# Redesigning a three-helix minibinder against a bacterial nitrogen fixation protein

## The starting design

The target was a bacterial nitrogen fixation protein, or possibly one domain of it.

Target sequence: MAEQLIAVAVANDGTIAAHAGRALQWQVYAILGEAAPCLAWTLDLTRFGCLHEWHVRGDGDRHPLHFVDIAVAASAGEGVRRRLQQRETELITTREADPIQAITAYLEGSLPKGLPHEKVACHSH

The binder was a 64-residue minibinder built from three helices.

Starting design: SMLQRIMDQIEYLIGKAEDKKKARRKVDEVFDKYLKKYGKLTPRVRIFAGFEAIQILLQLIKNQ

Here is the predicted structure of the unmutated complex.
């Protein structure tokens, strides 16, 4: 089994965040052979900028997440997905709310798909 | 490999620091801390040390 770094966007309550590009907190899990996923790093982007802000800058700097294999969120815009793929990071969306369950289901091939990306947050009336 | 990517990220961040000697010293201090705590820098220990080094470098760069 290949070793993998899987980053999961999380909301304040620890559930998977709605939008990959706007998430300010990420949990990075190390997958090391047959062992359970190991939470190796918790990244707070409040001071560094979310993926969207970083990608919009276009200055060539690496985002702190550009070295992970897989990014997980409930939804993601096409621009964020494309830019992550340019850095060899696959973006996966899911309706699953729990980070560990999402990683486990992904590795088993049973992960529920996420929702289409919408601008709901931008239109919270 | 996972460890290679972590080490590559560390070198990238050192390259962004204004004082590269200081940045490299802070990374060395992290790895030395883990060596003293665990007795050996096994691949697993290096992964955790590597993430702590990345965190320290990000904070250094943000503060400069």
């Amino acid at each position: 089994m290949a070793e993998q770094l899987i980053a999961v966007a999380v909301a304040n309550d620890g559930t998977i965040a709605a939008h990959a590009g706007r998430a300010l907190q990420w949990q990075v899990y190390a997958i090391l052979g047959e062992a359970a996923p190991c939470l190796a790093w918790t990244l707070d982007l409040t001071r560094f900028g979310c993926l969207h802000e970083w990608h919009v800058r276009g200055d060539g700097d690496r985002h702190p997440l550009h070295f992970v294999d897989i990014a997980v969120a409930a939804s993601a815009g096409e621009g964020v997905r494309r830019r992550l793929q340019q850095r060899e990071t696959e973006l996966i969306t899911t309706r699953e709310a729990d980070p560990i369950q999402a990683i486990t289901a992904y590795l088993e091939g049973s992960l529920p798909k996420g929702l289409p990306h919408e601008k709901v947050a931008c239109h919270s009336h | 490999s996972m460890l290679q990517r972590i080490m590559d990220q560390i070198e990238y961040l050192i390259g962004k620091a204004e004082d590269k000697k200081k940045a490299r010293r802070k990374v060395d201090e992290v790895f030395d801390k883990y060596l003293k705590k665990y007795g050996k820098l096994t691949p697993r220990v290096r992964i955790f040390a590597g993430f702590e080094a990345i965190q320290i470098l990000l904070q250094l760069i943000k503060n400069q």

All structures here were modelled, and every effect on binding was computed rather than measured in an experiment.

In the model, the binder's helices 1 and 3 lay against the target's strands and nearby loops. On helix 1, M2 packed among the target's E3, Q4, L5, A30 and L32. R5 formed a salt bridge with the target's D69, and Y12 hydrogen-bonded to D61 and to the backbone of R62. On helix 3, F48, F51, I54 and L58 covered a largely hydrophobic surface that included the target's A40 and W41, while K62 sat at the edge, near R47 and F48. This design was the first reference.

## Y12G

The first design carried the mutation Y12G, on helix 1. It was predicted to be severely damaging, so the reference stayed as it was. Y12 had packed on the target's R62 and hydrogen-bonded to D61 and the backbone of R62. With glycine, the model no longer placed the binder with confidence, so no new contacts could be read. A likely reason is that glycine has no side chain with which to replace any of those contacts.

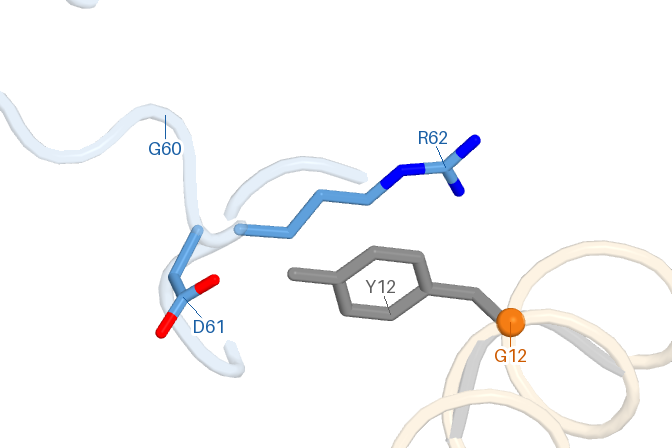
Y12G, with the old side chain in gray, the new residue in orange and the target's G60, D61 and R62 in blue, laid onto the earlier design's pose. The close-ups each come from a single predicted structure, whose polar contacts are dashed; a bond that most other predictions lack is treated as absent in the text.

## Q4R and K62M

The next design combined Q4R on helix 1 with K62M on helix 3. Predicted binding was stronger, and both mutations were carried into the new reference. Neither Q4 nor R4 held a steady contact with the target. At position 62, methionine kept the packing on the target's R47 and F48 but gave up lysine's hydrogen bond to the backbone of R47. Elsewhere, the binder's R5 gained a hydrogen bond to the backbone of V68. The contacts did not clearly explain the gain, and it could not be assigned to either mutation alone.

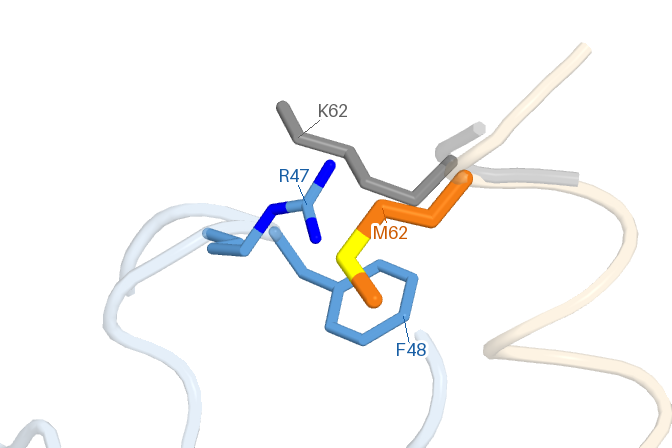
K62M beside the target's R47 and F48.

## R5I and Y12Q

Two helix 1 positions changed together here, R5I and Y12Q. The pair was predicted to be severely damaging, and the reference was kept. R5 had formed salt bridges with the target's D69 and E88, and Y12 had packed on R62 and hydrogen-bonded to its backbone. The model gave no trustworthy placement for the double mutant. Isoleucine carries no charge to pair with the two acids, which probably hurt, but the loss of the tyrosine may have mattered as much, and this design could not separate them.

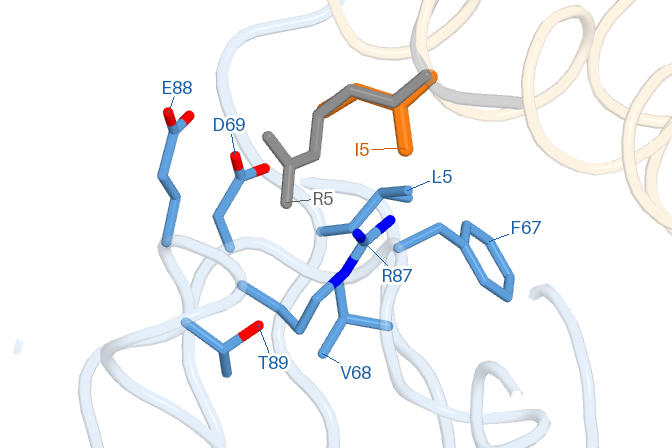
R5I near the target's L5, F67, V68, D69, R87, E88 and T89, laid onto the earlier design's pose.

## M2F and F48Y

This design paired M2F at the start of helix 1 with F48Y on helix 3. Predicted binding was weaker, and neither mutation was kept. F2 still packed on the target's E3, Q4, L5 and L32 but lost A30, while Y48 touched C38 and A40 just as F48 had. The binder's R5 also lost its hydrogen bond to the backbone of V68 and its packing on D69. The visible losses lay on the helix 1 side, but the design did not show which mutation caused them.

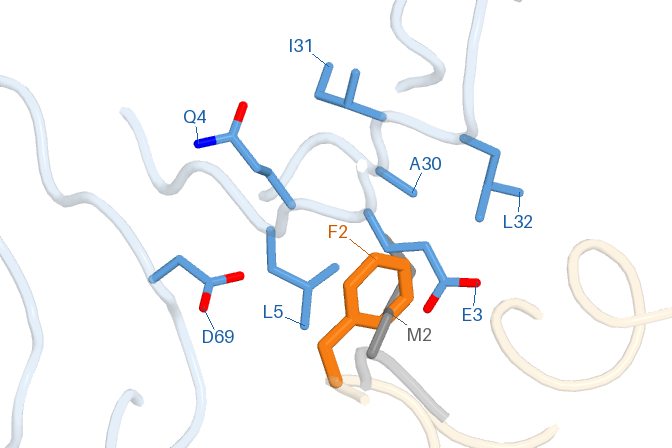
M2F near the target's E3, Q4, L5, A30, I31, L32 and D69.

## M2Q and Y12F

Next came M2Q together with Y12F, both on helix 1. The combination was predicted to be severely damaging, and the reference did not change. M2 had packed among the target's L5, A30 and L32, where a polar glutamine would be expected to fit less well. Y12F removed the hydroxyl group that had let tyrosine hydrogen-bond to the backbone of R62. Either change could have contributed. The binder was again not placed confidently, so the contacts could not settle the matter.

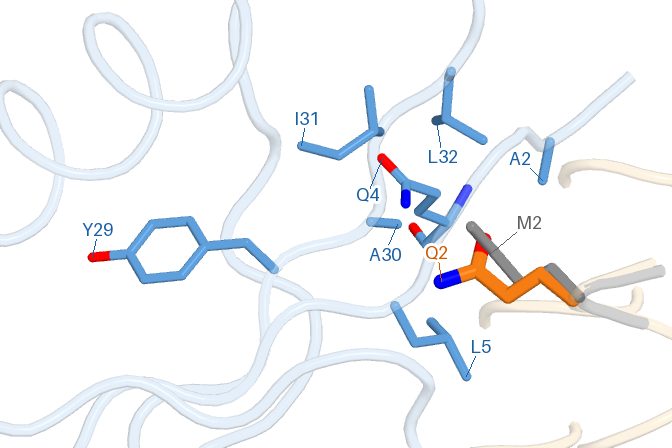
M2Q near the target's A2, Q4, L5, Y29, A30, I31 and L32, laid onto the earlier design's pose.

## F51R

A single mutation on helix 3, F51R, put a charged residue where an aromatic one had been. It was predicted to be strongly advantageous, and R51 joined the reference. F51 had packed on the target's L5, V28, A40, W41 and F67; R51 packed only on A40 and W41. The whole pose shifted as well. The binder's R5 gained packing on L5 and V68 and a hydrogen bond to the backbone of H66, while D8 lost a salt bridge with R62. Arginine can stack well against an aromatic ring such as W41, which may have helped, but the contacts alone did not account for so large a gain.

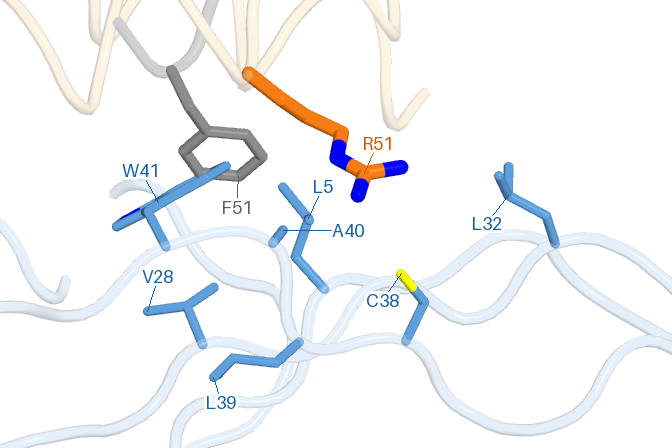
F51R near the target's L5, V28, L32, C38, L39, A40 and W41.

## R4K

On helix 1, R4K exchanged one positively charged residue for another. The mutation was predicted to be tolerated, with no real change, and the reference kept R4. Neither side chain held a steady contact with the target, which fits the flat result.

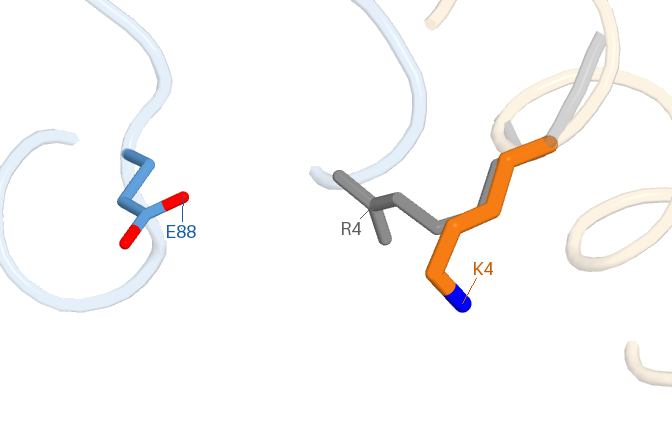
R4K, with the target's E88.

## Q9F

Q9F replaced a polar side chain in the middle of helix 1 with an aromatic one. The mutation was predicted to be advantageous, and F9 entered the reference. Q9 had packed only on the target's F67, whereas F9 packed on W41, P64 and F67. The likely reason is that a large nonpolar ring suits this hydrophobic, mostly aromatic patch better than an amide does.

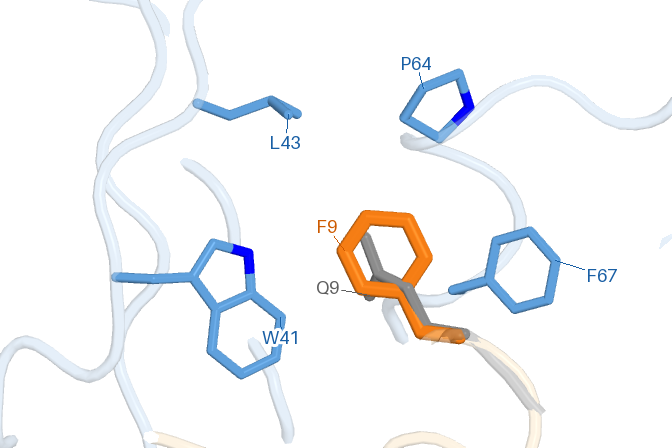
Q9F among the target's W41, L43, P64 and F67.

## I61L

Near the end of helix 3, I61L swapped two nonpolar side chains of equal size. Predicted binding was essentially unchanged, and I61 stayed. I61 had packed on the target's F48; L61 made only marginal contact with R47 and F48, and the neighboring L58 lost its own packing on F48. Since these losses carried no clear predicted cost, this edge of the interface seemed forgiving.

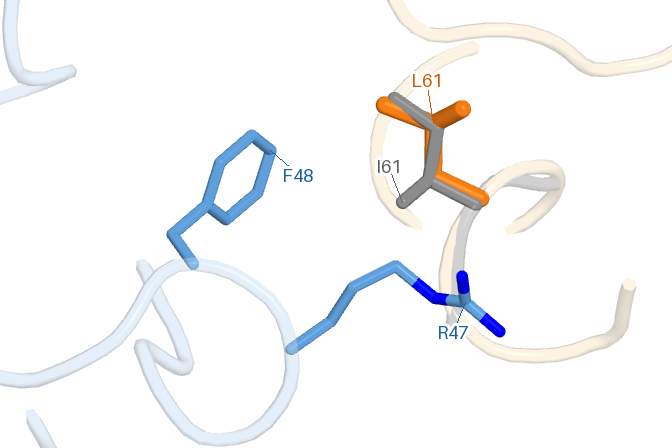
I61L beside the target's R47 and F48.

## M2F

M2F was now made on its own. Predicted binding was weaker, so M2 was retained. F2 packed on the same target residues as M2 had: E3, Q4, L5, A30 and L32. The differences lay elsewhere, where the binder's I6 and R51 both lost their packing on W41, although R51 gained a hydrogen bond to the backbone of A40. Perhaps the rigid ring settled here less easily than methionine's flexible chain. Tested alone, the mutation was unfavorable without any help from F48Y.

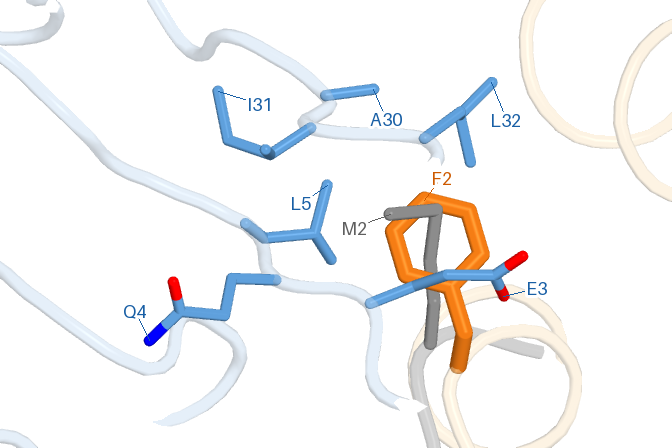
M2F near the target's E3, Q4, L5, A30, I31 and L32.

## L58Y

L58Y placed a larger side chain with a hydroxyl group on helix 3. It was predicted to be tolerated, with no meaningful gain or loss, and L58 remained. L58 had packed on the target's W41, L43 and F48. Y58 gave up W41 but packed on D44 and hydrogen-bonded to its backbone. The new polar contact probably offset the lost packing.

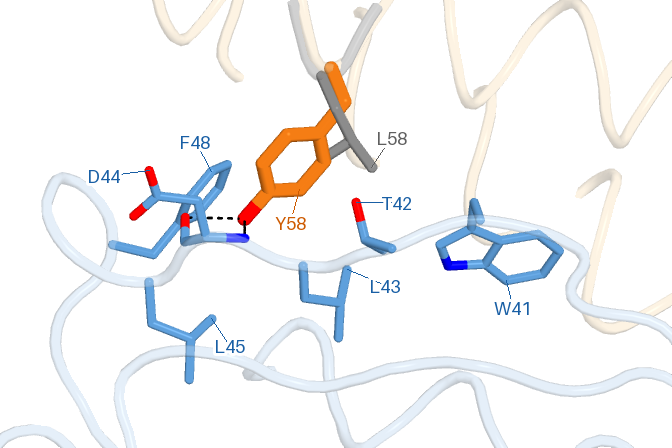
L58Y near the target's W41, T42, L43, D44, L45 and F48.

## M62R

M62R brought a positive charge back to position 62. The predicted effect was neutral, and M62 stayed in the reference. M62 had packed on the target's D44 and R47; R62 formed a salt bridge with D44 instead. The hydrogen bond from the binder's own backbone to R47 was present either way. It appears that the charge pairing merely replaced what the packing had supplied.

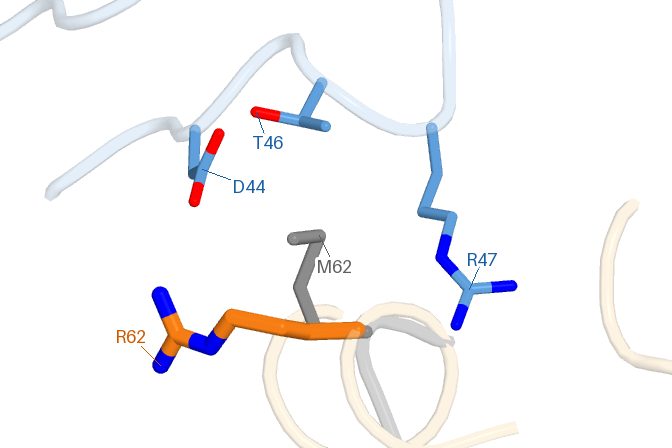
M62R beside the target's D44, T46 and R47.

## Y12W and K26L

This design joined Y12W on helix 1 to K26L on helix 2. Together they were predicted to be tolerated, leaving binding about level, and neither was carried forward. W12 kept the packing on the target's F48, R62, P64 and F67, added D61, and exchanged the hydrogen bond to the backbone of R62 for one to D61. Position 26 had no steady target contact before or after. Tryptophan, like tyrosine, offers both an aromatic surface and a polar group, which may be why it could stand in.

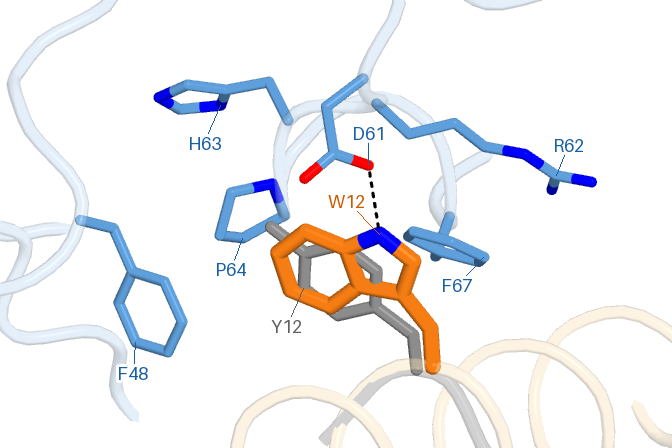
Y12W near the target's F48, D61, R62, H63, P64 and F67.

## F9S

F9S put a small polar residue at position 9. Predicted binding was weaker, and F9 was kept. F9 had packed on the target's W41, P64 and F67, but S9 reached only F67. The binder's R5 picked up packing on F67 while losing L5. The natural inference is that serine was too small and too polar to cover this patch, in line with the earlier comparison of glutamine and phenylalanine.

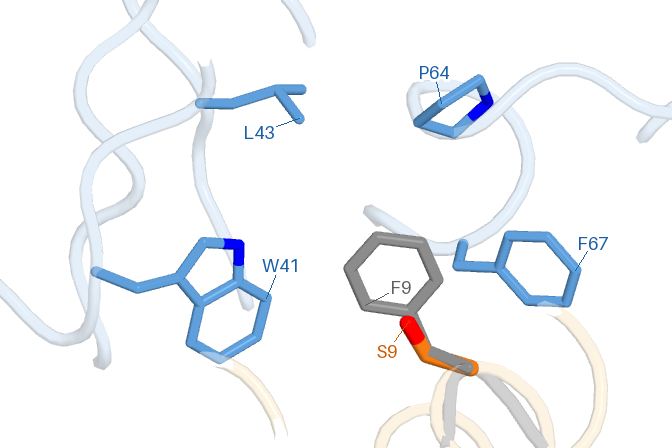
F9S near the target's W41, L43, P64 and F67.

## Y12W

Y12W was then tried without K26L. The predicted outcome was again neutral, and Y12 stayed. W12 packed on the same target residues as tyrosine, F48, R62, P64 and F67, and hydrogen-bonded to D61 rather than to the backbone of R62. One polar contact seems to have stood in for the other.

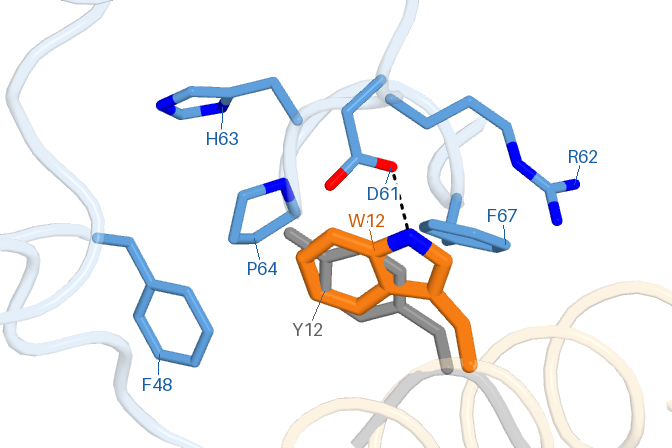
Y12W, without K26L, near the target's F48, D61, R62, H63, P64 and F67.

## I47M and M62Q

Here I47M and M62Q, both on helix 3, were combined. Predicted binding held about steady, and the reference was left unchanged. M47 packed on the target's L32, which I47 had only grazed. Q62 hydrogen-bonded to D44 and packed on it but lost the packing on R47, while the backbone hydrogen bond to R47 remained. These modest exchanges brought no clear net benefit.

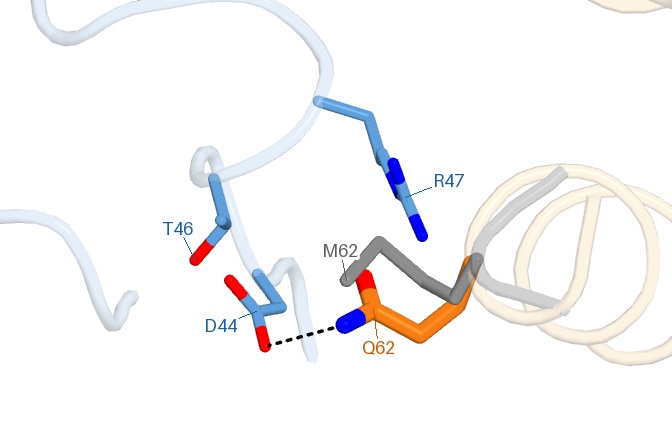
M62Q beside the target's D44, T46 and R47.

## The best design

The best design overall was the reference carrying Q4R, Q9F, F51R and K62M, with predicted binding far stronger than that of the starting design.

Final design: SMLRRIMDFIEYLIGKAEDKKKARRKVDEVFDKYLKKYGKLTPRVRIFAGREAIQILLQLIMNQ

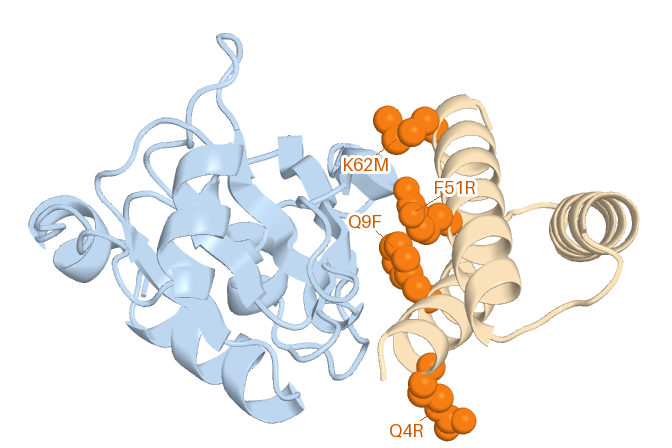
The whole complex, with the target in pale blue, the binder in pale orange and the side chains that differ from the start as orange spheres.

## What this target wants from a binder

The predictions favor a binder that covers the target's W41, P64 and F67 with nonpolar surface and meets the polar rim with matching groups. Position 9 calls for a large aromatic side chain; glutamine and serine both fared worse there. Position 12 favors an aromatic residue that can also hydrogen-bond: tyrosine and tryptophan were about equal, and glycine was severely damaging. Glutamine and phenylalanine also look like poor choices at 12, though each was tried only alongside another mutation.

Position 2 favors methionine over phenylalanine, and glutamine there is suspect but was never tested alone. At position 51, arginine against A40 and W41 is strongly preferred to phenylalanine, though part of that benefit may come from the shifted pose. Arginine at position 5 is worth keeping for its salt bridge with D69 and its hydrogen bonds to nearby backbone, although its one replacement was tested together with Y12Q.

Positions 58, 61 and 62 are more permissive. Leucine and tyrosine both serve at 58, isoleucine and leucine at 61, and methionine and arginine at 62, where glutamine was also tolerated alongside I47M. What the predictions warn against most clearly is losing the aromatic side chain at 12 or placing small or polar residues at 9.